# Mutations in a minibinder against a Caldisphaera SWIM-type domain-containing protein

The target is a SWIM-type domain-containing protein from Caldisphaera.

Target sequence: MLSNSKENQKIYEINENSFIEIPSSWSKRVNEIGLSNRFILISKYPELWVYMGKHGDHLILSSKGSPLYCSCKGFRMQIEKRTYKGCSHTYALKIAIKSNRFRDLSGKITISDLNKIIEEIMEMDYSSYLREILVKHEIS

Starting binder sequence: MVTLKDFKKTFKELMKFYKKMGLDKKLEKGEDKAEKALRTLILMVVYEITGDEKILKRIAKINKISEKKAKKIAKEFKKFREKLLKELEK

Computed backbone of the complex, before any changes:
């Protein structure tokens, strides 16, 4: 079911008292990503996340659970086109946080670990080191 | 609650900051402006977290600026980010 002639924001209920606002055309994808358990918190101060995607890992910066930007190509394209809608990953992070569908490595990794993860993602769009850390810790 | 309108404002303010610092002027022909801006913004967050001077060197190299200027910009980014966070808490 399509909305009227312009894309409308849609308030999406996660639970009885939690709502987010997303572009209506993205709601299915956003929900899938948000519940995928692919978000890893790697720092709390400030909040920095990795989304472990099938087509590449992305870094997401947030503040008090509110995403500010994402390193993915879709987000980058919105900057170039000055549309500023965000990307599915930034909206999905809100769902992941409110649904507690994420893994928390903040405080469990060293500064050296953090730097290596970020370097790998920025250079190769993938961090094998992050996956090694997740296996070693199992509980995170 | 963060709305789509607030997210668009946050985005625009982040890119305004990048331009205000003069970083968009150092692009080589063929460089992806948005990718360079995102890499720079992320690295400034990493520097804030780690204090690692290697991160400052990367910020400086990517943007073709001195490490001293990169450090000043990273400090200004922290102030900017804190102000933006205060606006989002409404």
């Amino acid at each position: 079911m399509l909305s009227n002639s312009k894309e409308n924001q849609k308030i999406y209920e996660i639970n009885e008292n939690s709502f987010i606002e997303i572009p209506s055309s993205w709601s299915k994808r956003v929900n899938e990503i948000g519940l995928s358990n692919r978000f890893i918190l790697i720092s709390k101060y400030p909040e920095l996340w990795v989304y472990m995607g099938k087509h590449g890992d992305h870094l997401i910066l947030s503040s008090k659970g509110s995403p500010l930007y994402c390193s993915c190509k879709g987000f980058r394209m919105q900057i170039e086109k000055r549309t500023y809608k965000g990307c599915s990953h930034t909206y999905a992070l809100k769902i992941a946080i409110k649904s507690n569908r994420f893994r928390d490595l903040s405080g469990k990794i060293t500064i050296s670990d953090l730097n290596k993860i970020i370097e790998e993602i920025m250079e190769m769009d993938y961090s094998s080191y992050l996956r090694e850390i997740l296996v070693k810790h199992e509980i995170s | 609650m963060v709305t789509l309108k607030d997210f668009k404002k946050t985005f625009k303010e982040l890119m305004k900051f990048y331009k205000k610092m003069g970083l968009d002027k150092k692009l080589e022909k063929g460089e992806d402006k948005a990718e360079k801006a995102l890499r720079t913004l992320i690295l400034m967050v990493v520097y804030e977290i780690t204090g690692d001077e290697k991160i400052l060197k990367r910020i400086a190299k990517i943007n073709k600026i001195s490490e001293k200027k990169a450090k000043k910009i990273a400090k200004e980014f922290k102030k900017f980010r804190e102000k933006l966070l205060k606006e989002l808490e409404k």

All structures and changes in binding described here are computed, not measured.

## Design 1: F11M + E48D

Binder F11, in helix 1, rests against target Y69, F75 and Y84, while binder E48, in helix 2, touches target P46. Together, F11M + E48D are expected to leave affinity about the same, and neither is kept. Methionine trades Y69 for I79, and the shorter aspartate only grazes P46. A flexible hydrophobic side chain seems an adequate substitute for the ring.

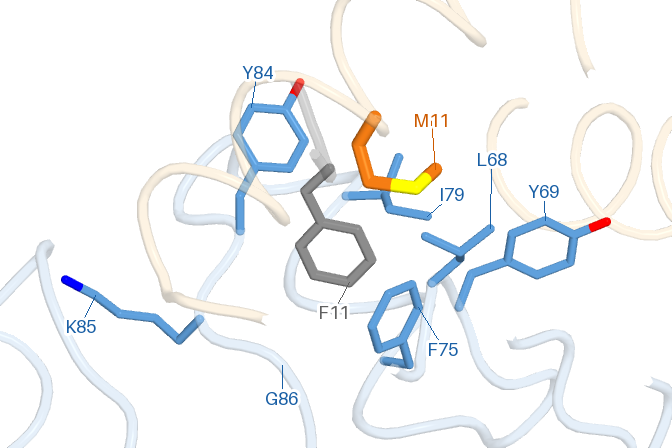
F11M near target Y69, F75, I79 and Y84, with the old side chain gray, the new one orange and target residues blue. Dashes in these pictures mark polar contacts in a single prediction; the discussion ignores those that don't recur across predictions.

## Design 2: F77Y

F77, in binder helix 4, has no steady contact with the target. With tyrosine here, the design is expected to be a stronger binder and becomes the running best. The added hydroxyl hydrogen-bonds to target Y69, probably supplying a polar anchor that phenylalanine cannot. Binder I42 also gains contact with target M122.

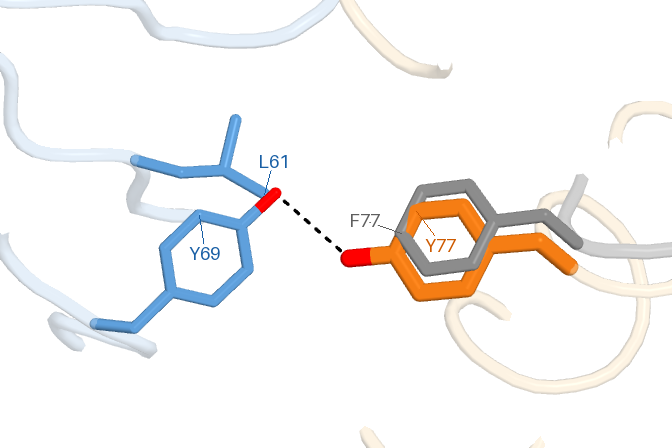
F77Y with target L61 and Y69.

## Design 3: I42E

In binder helix 2, I42 sits among target L59, Y69, S71 and M122. I42E is expected to reduce affinity and is discarded. The variant cannot be placed on the target with confidence. A carboxylate in these largely nonpolar surroundings would probably give up its water without finding a compensating charge.

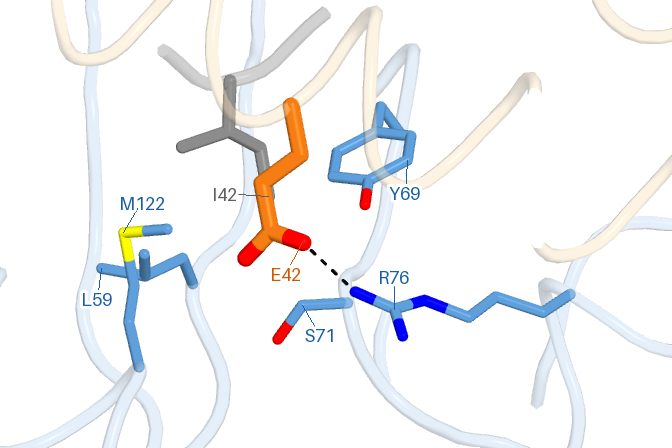
I42E with target L59, Y69, S71 and M122.

## Design 4: V45L

One turn along, binder V45 touches target P46 and L61. The leucine variant is expected to be a weaker binder, so valine stays. Its binding arrangement is uncertain, leaving no contacts to interpret. Since both residues are hydrophobic, the difficulty may be that leucine is too long for the space.

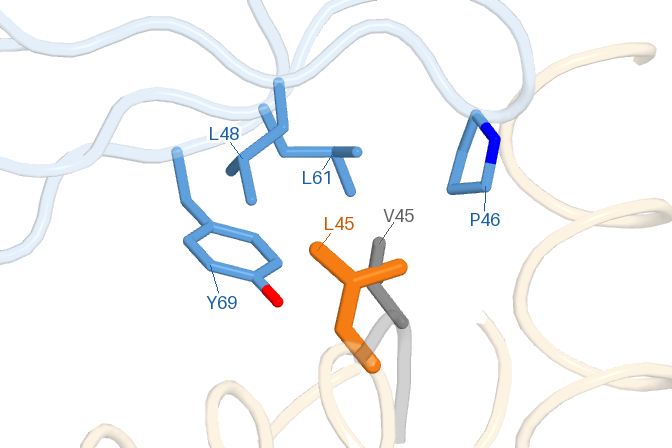
V45L with target P46, L48, L61 and Y69.

## Design 5: E48Y

Binder E48 meets the target only at P46. Replacing it with tyrosine is expected to reduce affinity sharply, and the mutation is dropped. No reliable model of the complex emerges. Aspartate was tolerated in design 1, so the added bulk or the lost negative charge is a likelier cause than any strict need for glutamate.

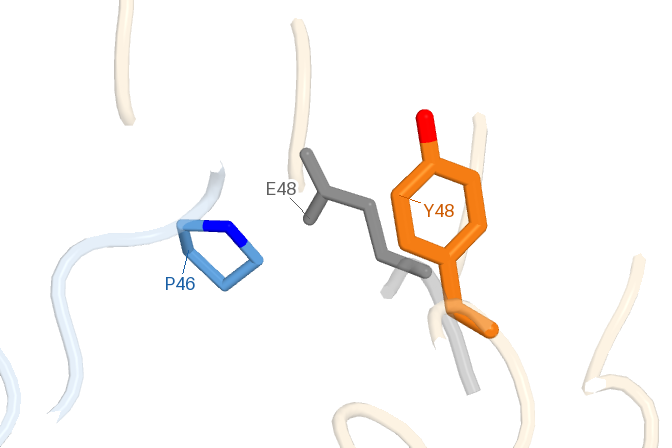
E48Y beside target P46.

## Design 6: Y77W

Binder Y77 holds the hydrogen bond to target Y69. With tryptophan in its place, the design is expected to be a weaker binder, and tyrosine is retained. The variant has no dependable docked position. Tryptophan is larger and lacks the hydroxyl, so it probably cannot reproduce the geometry of that bond.

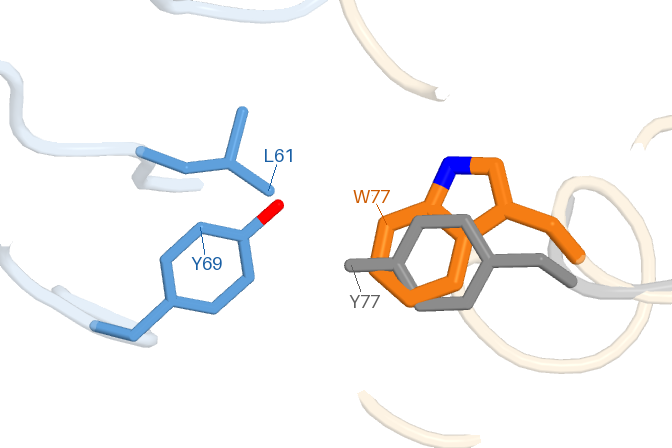
Y77W, laid onto the earlier design's pose, with target L61 and Y69.

## Design 7: L38I

L38, in binder helix 2, lies against target Y69, F75, R76 and I79. L38I is expected to enhance affinity greatly, giving a new running best. Isoleucine keeps F75 and I79 and meets S71, while contact with Y69 and R76 lapses in this model. Branching closer to the backbone may fit the surface better, although the contacts alone do not explain so large a gain.

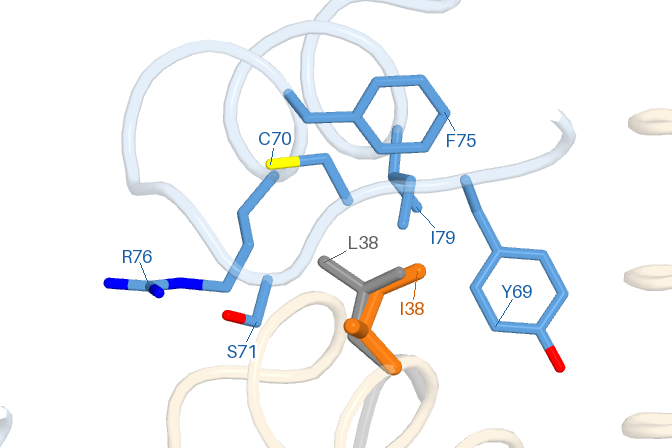
L38I with target Y69, S71, F75, R76 and I79.

## Design 8: A37M + L85V

Binder A37, in helix 2, makes no lasting target contact, and binder L85, in helix 4, touches target S63 and L68. The double mutant is expected to be a stronger binder, and both mutations enter the running best. M37 merely brushes target I79, while V85 keeps S63 and loses L68. These contacts offer no clear explanation, and neither mutation can be credited alone.

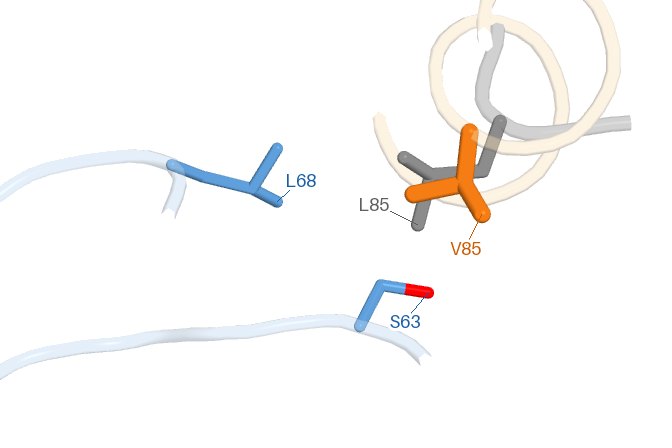
L85V with target S63 and L68.

## Design 9: R81Y

R81, in binder helix 4, leans on target P46. Tyrosine at this position is expected to reduce affinity and is not adopted. The ring leaves P46 for target L61 and L68. Although these are hydrophobic partners, they apparently do not make up for the loss of arginine's flexibility or charge.

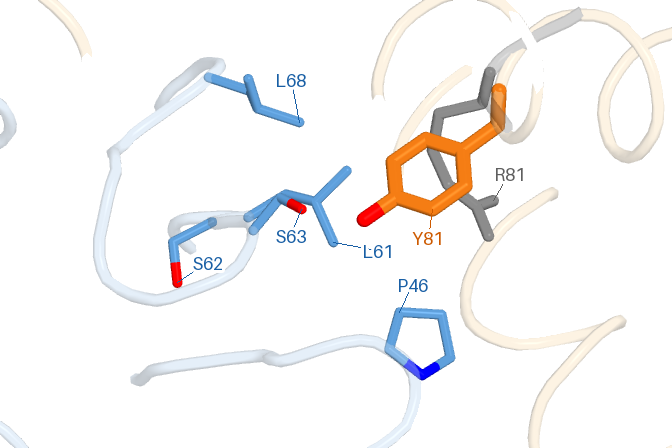
R81Y with target P46, L61 and L68.

## Design 10: A34V

Binder A34, near the start of helix 2, touches target R76 and I79. A34V is expected to make little difference to affinity, so the running best stands. Valine also reaches target E80, but binder F11 loses contact with target Q78, and binder I38 with target I79. The small gain and the losses may cancel.

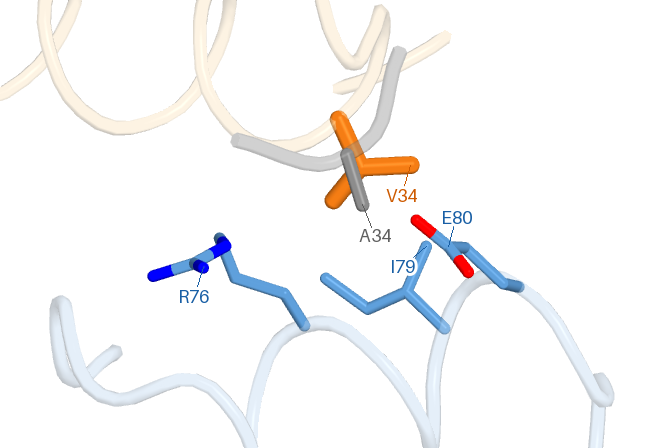
A34V with target R76, I79 and E80.

## Design 11: R58K

From binder helix 3, R58 forms a salt bridge with target E123. The lysine variant is expected to bind about as well and is not carried forward. K58 stays positive but only skims target E119 and E123. This suggests that a nearby positive charge suffices, or that the bridge contributes little.

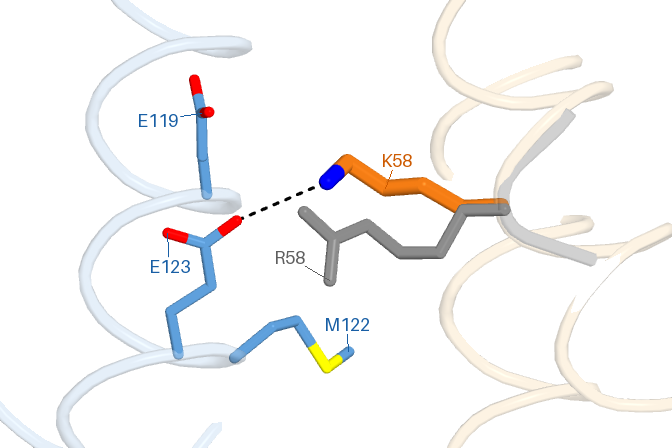
R58K with target E119, M122 and E123.

## Design 12: E35Y

In binder helix 2, E35 lies alongside target R76. Affinity is expected to be essentially unchanged by E35Y, and glutamate remains. Tyrosine still contacts R76, while binder R39 loses its hydrogen bond to the backbone of target M122. An aromatic ring can lie against arginine, which may explain why the negative charge is dispensable.

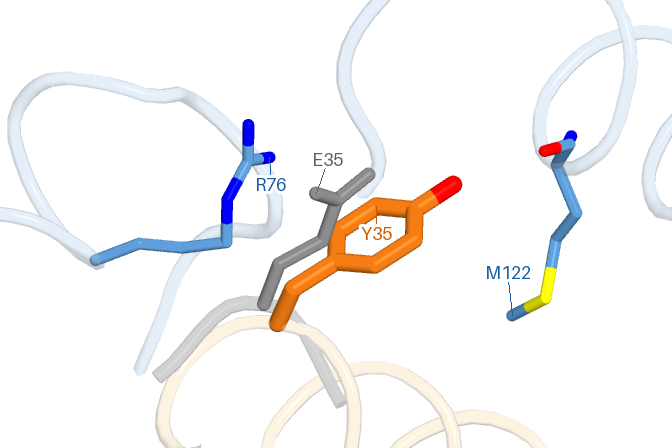
E35Y with target R76 and M122.

## Design 13: I42F

Binder I42 is still surrounded by target L59, Y69, S71 and M122. Phenylalanine here is expected to enhance affinity, and this design becomes the running best. The ring gives up M122, retains the other partners and extends to target L48, I60, L61 and C70. It probably fills a hydrophobic hollow on the target's strands more completely, consistent with the poorer prediction for glutamate.

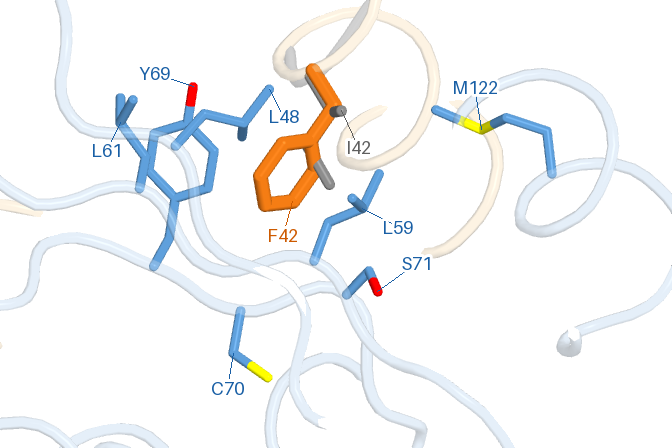
I42F with target L48, L59, L61, Y69, C70 and S71.

## Design 14: R81Y

With F42 in place, binder R81 touches target P46 and L68. The tyrosine variant is expected to be a weaker binder, and arginine is kept. Y81 holds both partners and adds target L61, and binder V2 reaches target K94. However, binder R39 loses contact with target M122, as does binder Y77 with target Y69. In both backgrounds, a rigid ring beside L61 may disturb the surrounding fit.

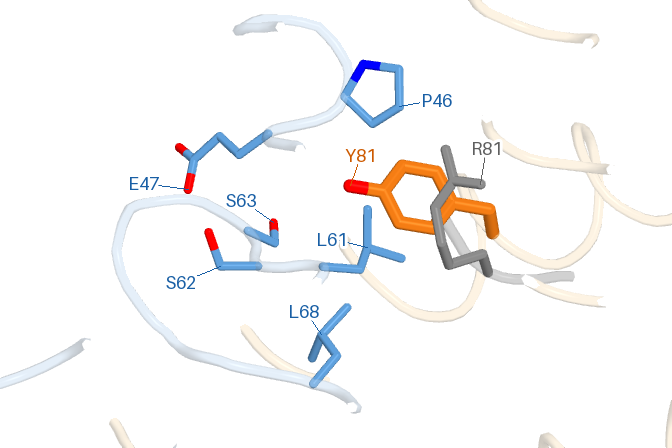
R81Y with target P46, L61, S63 and L68.

## Design 15: A34G

Binder A34 now contacts target R76, I79 and E80. Removing its methyl group is expected to have little effect on affinity, and the running best is unchanged. Glycine hardly reaches R76 and I79, but binder M15 and M37 both gain contact with I79, perhaps compensating. Binder K33 also approaches the like-charged target R82. As with valine, side-chain size here appears to matter little.

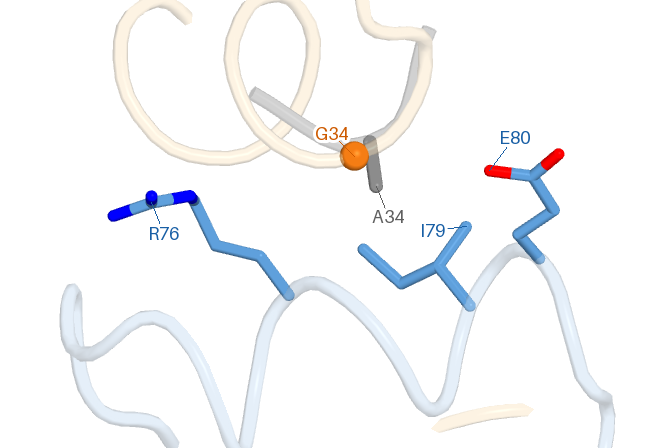
A34G with target R76, I79 and E80.

## Design 16: F11V + A34E

At this stage binder F11 touches target F75, Q78 and Y84, and binder A34 touches target R76, I79 and E80. The pair is expected to enhance affinity, and both join the running best. V11 exchanges Q78 for the hydrophobic I79, and binder K12 gains contact with Y84. E34 keeps alanine's partners but brings its charge near E80, while binder D32 sheds a similar unfavorable pairing. A closer fit of helix 1 is plausible, but the two mutations' contributions cannot be separated.

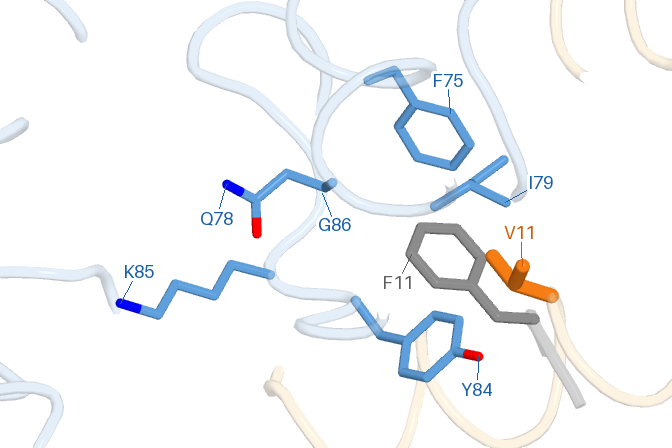
F11V with target F75, Q78, I79 and Y84.

## Design 17: I49F

Near the end of binder helix 2, I49 nestles against target S43, P46 and L48. I49F is expected to be a much weaker binder and is set aside. The ring keeps P46 but abandons the other partners for target Y45, and binder E48 loses its contact with P46. Phenylalanine seems too large for the recess that isoleucine occupies.

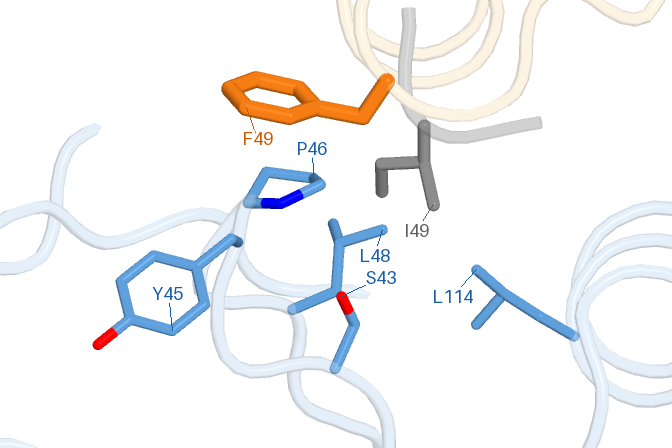
I49F with target S43, Y45, P46 and L48.

## Design 18: F7M + E34Q

Binder F7, in helix 1, spans target P67, L68, F75, G86, T90 and Y91, while binder E34 touches target R76, I79 and E80. The combination is expected to leave affinity much as it was, and neither mutation is retained. M7 has a narrower footprint on target K85, G86 and T90. Q34 keeps the same partners without the repulsion from E80. Binder M15 gains target I79 and Y84, and binder D52 loosens against target N115. Gains and losses may offset each other.

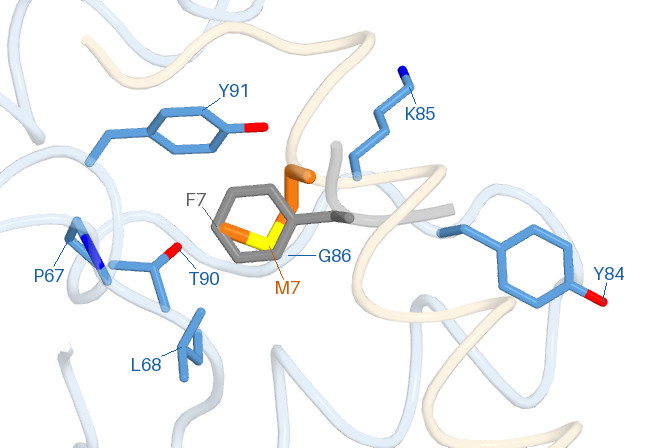
F7M with target P67, L68, K85, G86, T90 and Y91.

## The final design and the target's preferences

Design 16 is the best overall and is expected to be a much stronger binder than the starting sequence. It carries F11V + A34E + A37M + L38I + I42F + F77Y + L85V, and its interface is modelled with confidence.

Final binder sequence: MVTLKDFKKTVKELMKFYKKMGLDKKLEKGEDKEEKMIRTLFLMVVYEITGDEKILKRIAKINKISEKKAKKIAKEYKKFREKLVKELEK

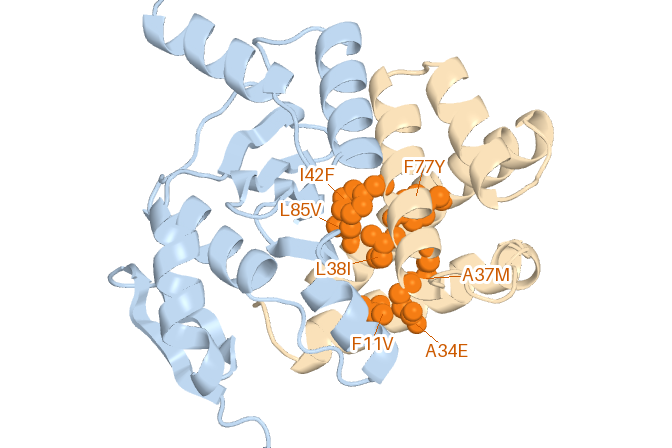
The final complex, with the target pale blue, the binder pale orange and side chains that differ from the start as orange spheres.

The predictions favor an interface centered on binder helix 2, with hydrophobic side chains matched to each site. They favor isoleucine at 38 against target F75 and I79, phenylalanine at 42 among target L48, L59, L61 and Y69, and compact branched residues at 45 and 49, near target L61 and P46. From helix 4, tyrosine is preferred at 77 for its hydrogen bond to target Y69. Helix 1 adds hydrophobic contact through positions 7 and 11 around target F75, Y84 and T90, where paired mutations suggest that aromatic rings are not essential.

Binder positions 34, 35 and 58 appear more permissive. The predictions argue against a negative charge at 42, leucine at 45, tryptophan at 77 and tyrosine at 81, and most strongly against aromatic rings at 48 and 49 beside target P46. Of the sites tested, the hollow around binder position 42 is the one where a larger hydrophobic side chain is clearly favored.